# Mutations in a minibinder against a LysM protein

The target was the peptidoglycan-binding protein LysM from Hyphomicrobiales.

Target sequence: MGFFDFVKNVGKKLMGASEAQAAPAPALTQEVASHGFDTSKLQIDSSGNNVQLSGTVKSQEEAERIILALGNTVGVAQVDTSKLIVQAETPAAKMYTVKKGDTLWKIAEAHYGKGADYPKIVAANNPPIVNPDLIQPGWVLRIP

Starting binder sequence: GPAEVRAVEREYERKNRALTRAYKRAMKAAPGDRSEDEIRRASQRVGWRYYLDYLRLKREAEAR

Co-folded model of the target and the binder:
Amino acid sequence: MGFFDFVKNVGKKLMGASEAQAAPAPALTQEVASHGFDTSKLQIDSSGNNVQLSGTVKSQEEAERIILALGNTVGVAQVDTSKLIVQAETPAAKMYTVKKGDTLWKIAEAHYGKGADYPKIVAANNPPIVNPDLIQPGWVLRIP
Amino acid sequence: GPAEVRAVEREYERKNRALTRAYKRAMKAAPGDRSEDEIRRASQRVGWRYYLDYLRLKREAEAR
Repeated sequence: MGFFDFVKNVGKKLMGASEAQAAPAPALTQEVASHGFDTSKLQIDSSGNNVQLSGTVKSQEEAERIILALGNTVGVAQVDTSKLIVQAETPAAKMYTVKKGDTLWKIAEAHYGKGADYPKIVAANNPPIVNPDLIQPGWVLRIP
Repeated sequence: GPAEVRAVEREYERKNRALTRAYKRAMKAAPGDRSEDEIRRASQRVGWRYYLDYLRLKREAEAR
């Protein structure tokens, strides 16, 4: 996989996080687990604004959802997956950083040609995102 | 069953096509960027309602 960039001052505020640093590893691990992902084969470490994700995941899709769950937290500017093993590799989804004024309709129109297809983006990002009206500028979304 | 699921899917596709046509008509008539943003937000709200109805009806069709 590789390195994923995020906007450090945007995202879910976890215990111990700030613009200056990501949440501690236990809080990040709990965040991932809270979405129903299996963390038993994962190692999550944080230092400054960087998070390292290593270990084993079953699929590219699961890896991407976990990366977004980590990266869309306050204090995270980068998630490093260079040591992550993905058992079922498939083509990576495009990643899109939400801009001020975006709606999922507008994002879908730009990427698919049809705004009405935006529920595909909801499905690709739930978890962790369940409400299309609450996307925030600076969040990173999977575009399948 | 599968026939009922296919019927629910076709109706959802029909509603989305109609929504897309209504959206395009409204955008063509829009006087500026603020109105375009309002049309996108309104279209998203209608589309979300259609999608939630579709999920419920699909679940019901699968159970039959």

All structures and mutational effects described here were predicted by computation, and none was measured experimentally.

## Y23F + Q44N

Computationally, the binder carrying Y23F + Q44N bound far less favorably than the starting design, which served as the reference until a mutant surpassed it. Binder Y23 had hydrogen-bonded to target E109, and binder Q44 to target D133 and the backbone of L104 and W105. The mutant could not be placed reliably. Phenylalanine lacks the hydroxyl and asparagine has a shorter reach, so either mutation may have broken these bonds.

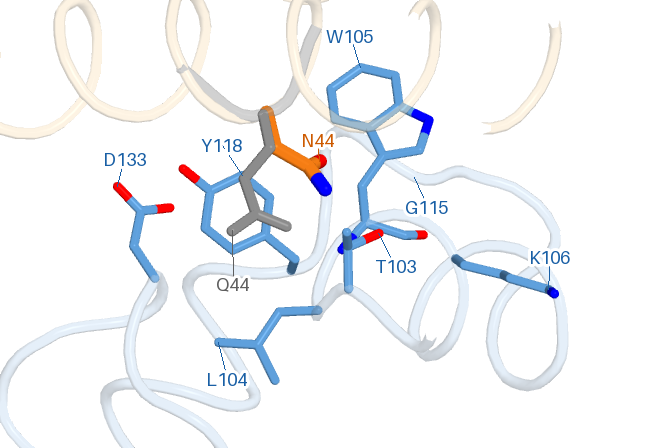
Q44N overlaid on the reference pose near target L104, W105 and D133, with the old side chain gray, the new one orange and target residues blue. Dashes in these pictures mark polar contacts in a single prediction; the text follows the consensus of the predictions, so the two can differ.

## R40Y + G47V

As a result of R40Y + G47V, predicted affinity fell sharply. In the binder's second helix, R40 had formed a salt bridge with target E109, while G47 had grazed target Y118. No dependable pose emerged. Tyrosine cannot supply the positive charge, and valine may have crowded a close approach between helix and target.

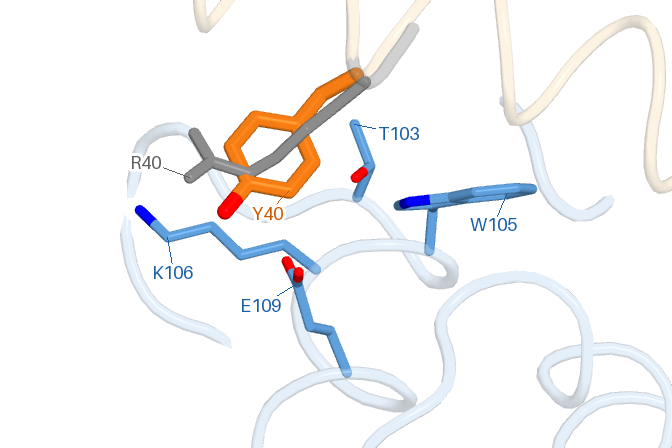
R40Y overlaid on the reference pose beside target W105, K106 and E109.

## N16H + G47A

The complex with the binder bearing N16H + G47A was predicted to be much looser than with the reference. In the first helix, binder N16 had rested against target A116. Histidine kept that contact and added hydrogen bonds to the A116 backbone and target D117, while binder A47 packed against target W105 and Y118. These added contacts did not explain the loss.

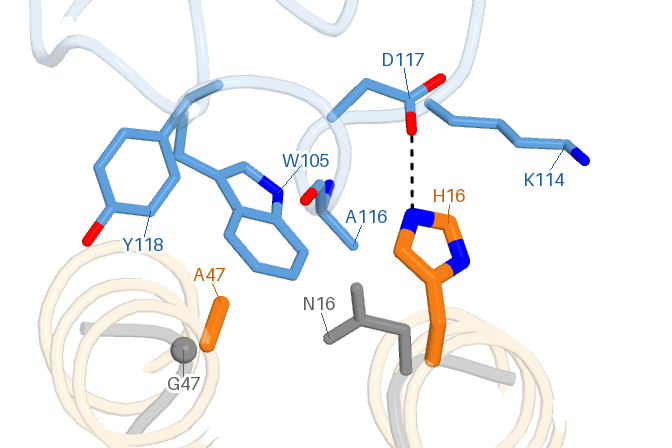
N16H + G47A with target W105, A116, D117 and Y118.

## S43M + Q44I

In the calculations, the S43M + Q44I mutant bound far more weakly than the reference. Both original residues, neighbors in the second helix, had lain against target W105, and the mutant's position was uncertain. Isoleucine has no side-chain hydrogen-bonding groups, so losing the glutamine amide was a plausible cause, although methionine may have contributed.

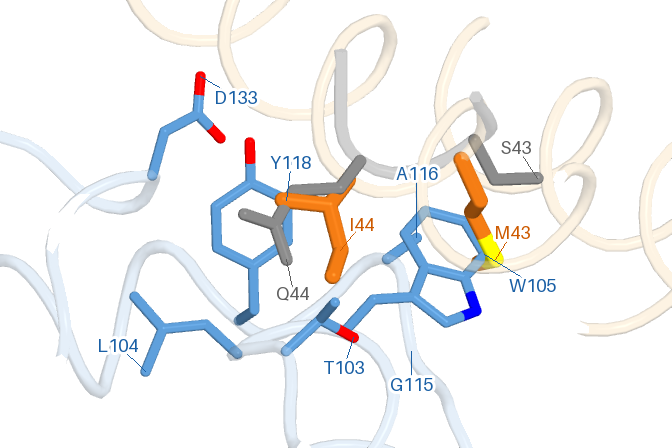
S43M + Q44I superimposed on the reference pose near target L104, W105, Y118 and D133.

## Q44Y + Y51W

With Q44Y + Y51W, computed affinity dropped steeply. Binder Q44 had fitted against target W105 and Y118, and binder Y51 against target P119. Both replacements were larger and may have overfilled their sites, but the modelled complex was too uncertain to show this.

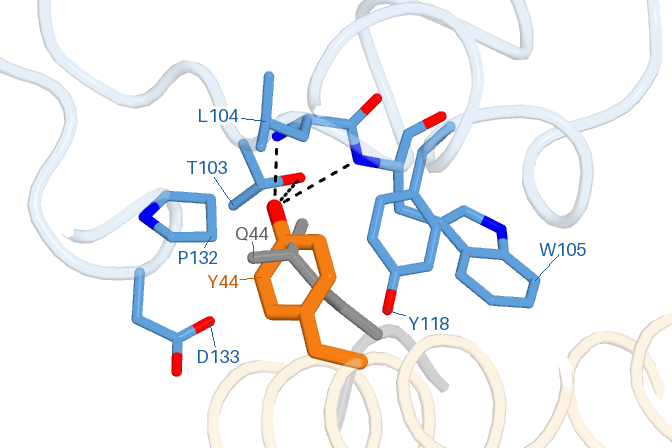
Q44Y among target L104, W105, Y118, P132 and D133.

## S43L + Q44W

The binder bearing S43L + Q44W was expected to form a far looser complex than the reference. No convincing arrangement replaced the original packing of both positions against target W105. Tryptophan can donate a hydrogen bond, but its rigid ring probably could not reproduce glutamine's bonds to the target backbone.

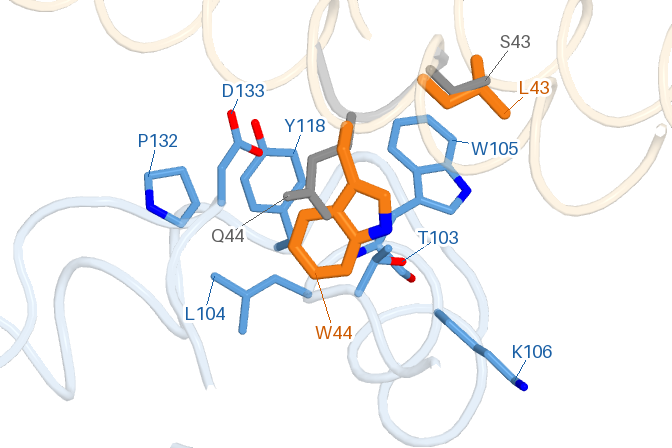
S43L + Q44W laid onto the reference pose near target L104, W105, Y118 and D133.

## S43M + G47A

Computationally, the S43M + G47A mutant compared very unfavorably with the reference. The binder adopted a different pose, in which positions 43 and 47 left target W105 and Y118. Binder M43 only brushed target L134, and binder A47 skimmed target V130, N131 and L134. These glancing contacts apparently made a poor substitute for the original fit.

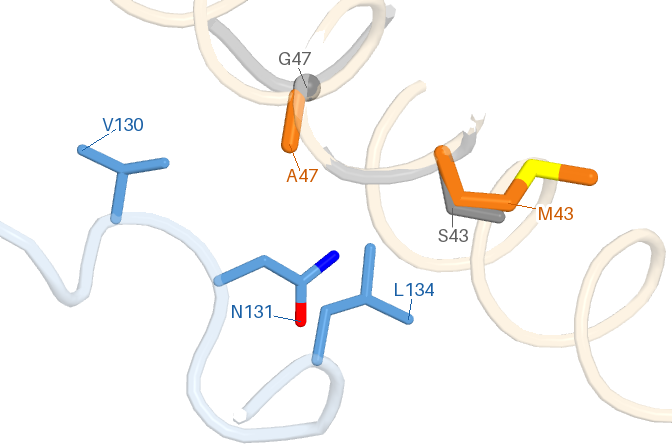
S43M + G47A near target V130, N131 and L134, with the reference binder laid onto the new pose.

## L19H + Q44M

Following L19H + Q44M, predicted affinity decreased greatly. Binder L19 had offered target W105 a nonpolar surface from the first helix. Histidine made that position more polar, while methionine removed the amide of binder Q44. Either mismatch could have mattered, and there was no trustworthy pose to distinguish them.

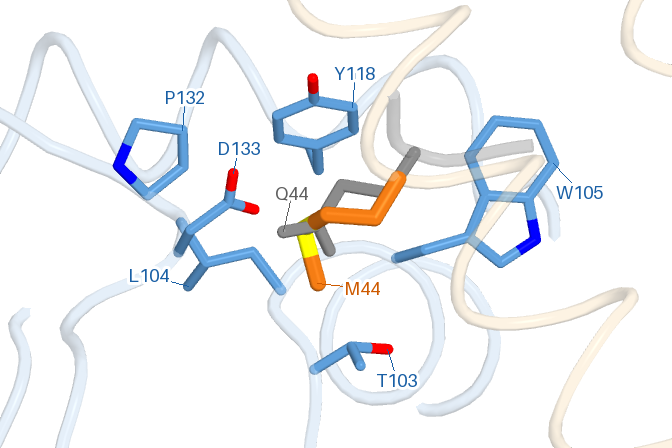
Q44M overlaid on the reference pose among target L104, W105, Y118 and D133.

## A18P + L57K

The modelled complex bearing A18P + L57K was much looser than that of the reference. Neither binder residue had touched the target consistently, and the mutant had no well-defined placement, so contacts offered no explanation. Proline may have disrupted the first helix, or lysine may have disturbed the binder's own packing around the second.

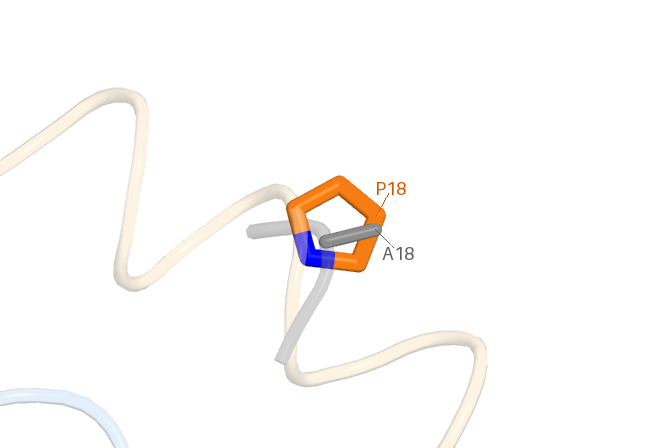
A18P overlaid on the reference pose, with no target residue near enough to be drawn.

## P31R + R40Y

The binder carrying P31R + R40Y was computed to bind far less well than the reference. Binder P31 lay in a loop without lasting target contact, whereas R40 had met target W105, K106 and E109. The new contacts could not be established. This second loss involving R40Y suggested that the salt bridge mattered, though removing proline might also have loosened the loop.

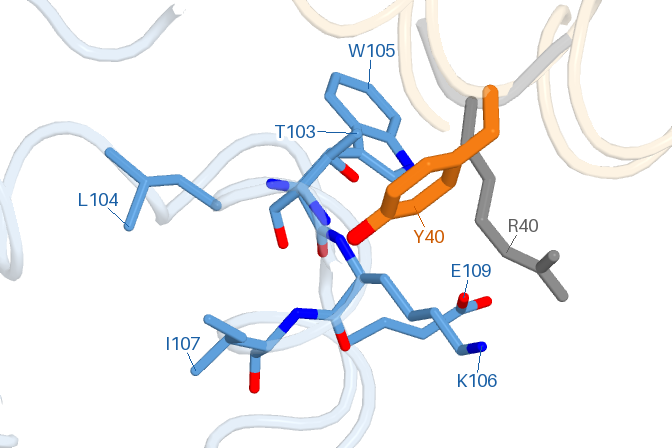
R40Y superimposed on the reference pose near target T103, W105, K106 and E109.

## Y12I + L19F

As a result of Y12I + L19F, modelled affinity declined severely. In the first helix, binder Y12 had lightly touched target P119, and binder L19 had leaned on target W105. The mutant's pose was unresolved. Phenylalanine may have fitted less well despite being nonpolar, or the binder may have needed the tyrosine at position 12.

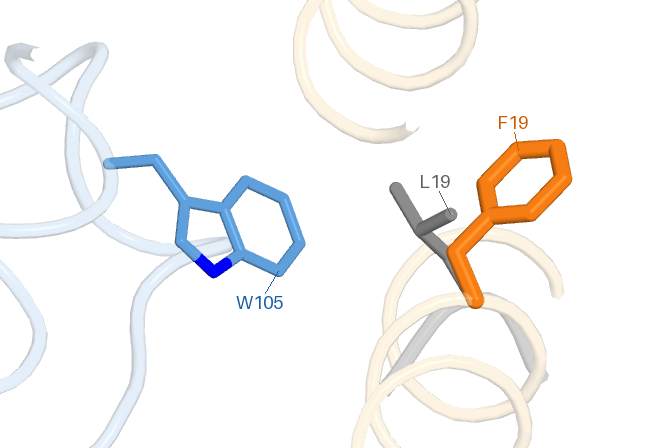
L19F laid onto the reference pose beside target W105.

## G47A + Y51F

The complex bearing G47A + Y51F was predicted to be looser than with the reference. Binder A47 packed against target Y118, and binder F51 retained the contact with target P119. Elsewhere, binder Y23 gained a hydrogen bond to target W105, binder W48 reached target P119, and binder R40 no longer lay near the like charge of target K106.

These seemingly helpful changes did not account for the decline. It was milder than in the earlier G47A mutants, suggesting that the accompanying mutation also mattered.

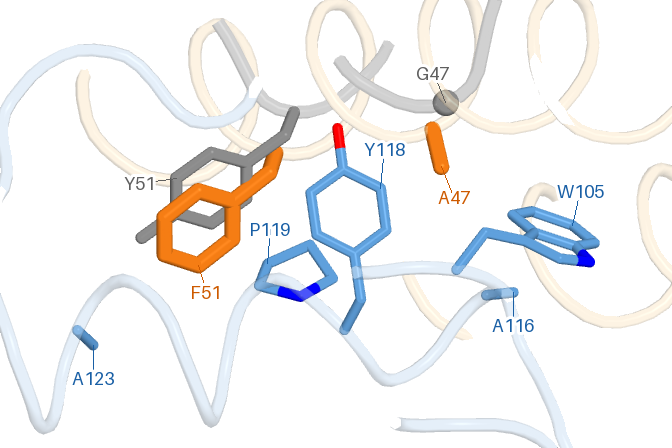
G47A + Y51F with target W105, Y118 and P119.

## S43F + D53E

Computationally, the binder carrying S43F + D53E bound more favorably than the reference, and it became the new reference. Binder F43 lay against target W105, as serine had, while position 53 made no persistent target contact before or after. An aromatic ring offers tryptophan a broader surface than serine does, making S43F the likelier contributor, although the mutations were not tested separately.

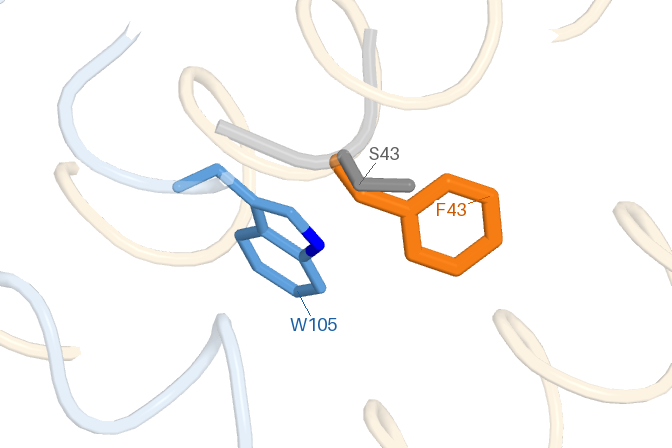
S43F beside target W105.

## N16F + G47S

With N16F + G47S added to the new reference, predicted affinity fell greatly. Binder N16 had contacted target A116, and binder G47 had just reached target Y118. The mutant found no reliable position. Both side chains grew, as in N16H + G47A, hinting that at least one site tolerated little extra bulk.

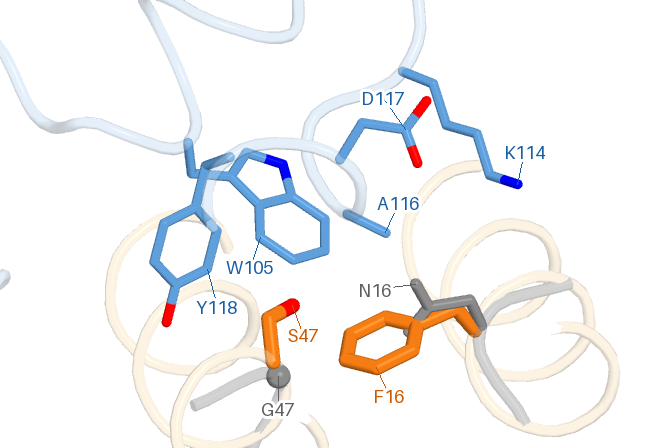
N16F + G47S overlaid on the reference pose near target W105, A116, D117 and Y118.

## T20S + E38A

The binder bearing T20S + E38A was predicted to form a tighter complex than the reference and replaced it, retaining S43F + D53E. In the first helix, binder T20 had packed against target K114, whereas serine only grazed K114 and A116. Binder position 38, in the second helix, had no regular target contact in either form. The contacts left the gain unexplained, though alanine's preference for helices may have helped.

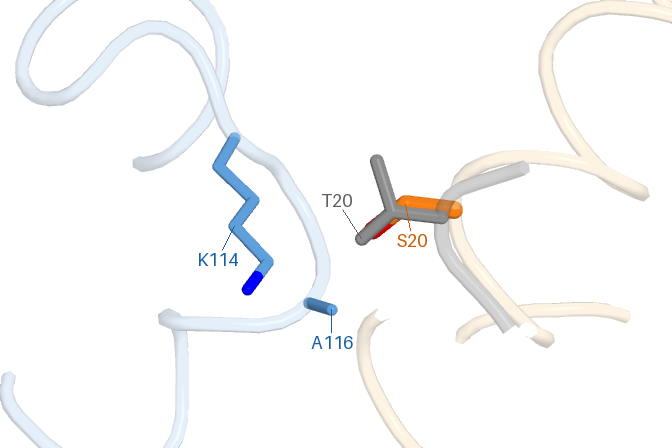
T20S beside target K114 and A116.

## F43I + W48V

In the calculations, the F43I + W48V mutant bound much less favorably than the updated reference. Binder F43 had rested on target W105, and binder W48 had spanned target Y118, V122 and P132. No credible pose was obtained. The smaller, β-branched replacements probably covered less of these surfaces and may also have weakened the second helix.

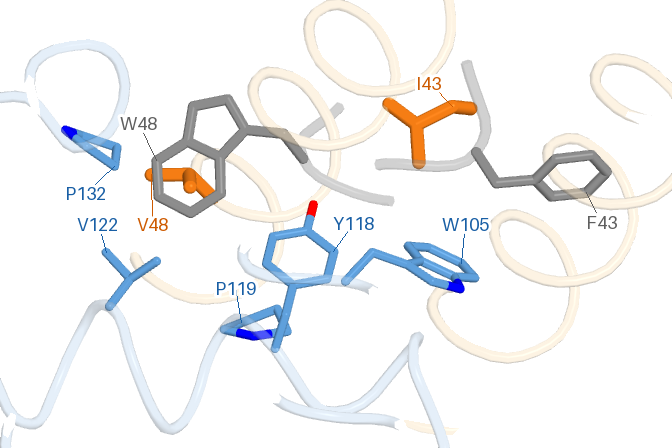
F43I + W48V with target W105, Y118, V122 and P132.

## S20T + F43L

As a result of S20T + F43L, computed affinity decreased sharply. Binder S20 had skimmed target K114 and A116, and binder F43 had met target W105, but the mutant's contacts were uncertain. Because threonine at position 20 had been tolerated earlier, F43L was the likelier cause, consistent with W105 preferring an aromatic partner here.

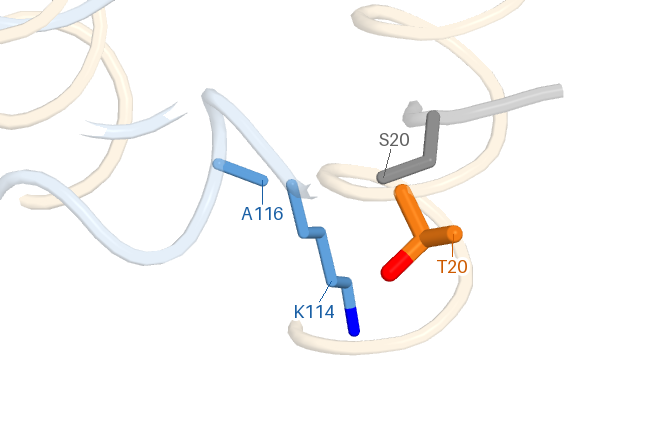
S20T superimposed on the reference pose beside target K114 and A116.

## R40I + G47F

The complex bearing R40I + G47F was expected to be far looser than with the reference. Binder I40 packed against target T103, W105 and K106 but lost the salt bridge to E109. Binder F47 met target A116, where glycine had brushed Y118, and binder R45 gained contact with target D133. The new packing apparently could not offset the lost charge pair, the bulk at position 47, or both.

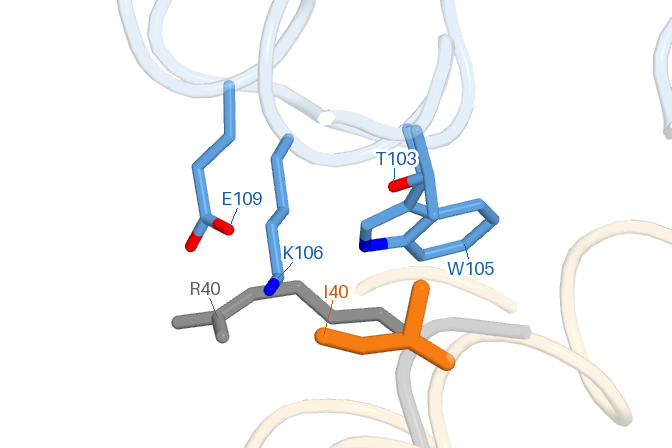
R40I among target T103, W105, K106 and E109.

## T20S + E38A + S43F + D53E

The best design carried T20S + E38A + S43F + D53E and was predicted to bind far better than the starting binder, with a confidently modelled interface.

Final binder sequence: GPAEVRAVEREYERKNRALSRAYKRAMKAAPGDRSEDAIRRAFQRVGWRYYLEYLRLKREAEAR

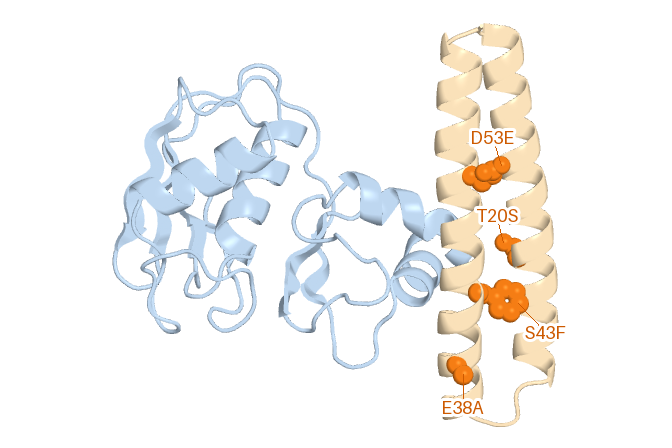
The whole final complex, with the target pale blue, the binder pale orange and side chains that differ from the start shown as orange spheres.

## What the predictions favored

The predictions favored a binder that surrounded target W105 with L19, Y23, R40, F43 and Q44. Glutamine at position 44 appeared to be the polar anchor, hydrogen-bonding in the final complex to target D133 and the backbone of L104, W105 and P132, and through its own backbone to target Y118. Target E109 was matched by a hydroxyl at binder position 23 and a positive charge at 40. At binder position 43, phenylalanine accompanied a gain, whereas methionine, leucine and isoleucine appeared only in losses.

Around this center, the favored binder laid a large aromatic residue, W48, across target Y118, V122 and P132. Binder Y51 covered target P119, the compact binder N16 met target A116, and binder R41 rested against target T103. Serine at binder position 20, alanine at 38 and glutamate at 53 accompanied gains with little or no direct contact.

Because mutations came in pairs, each preference remained an inference. The predictions argued against replacing binder Q44, removing the charge at 40, shrinking the aromatic residues at 43 and 48, or putting proline within a helix. They also favored keeping glycine at 47, since every mutant with a side chain there fared worse, even when it gained contacts.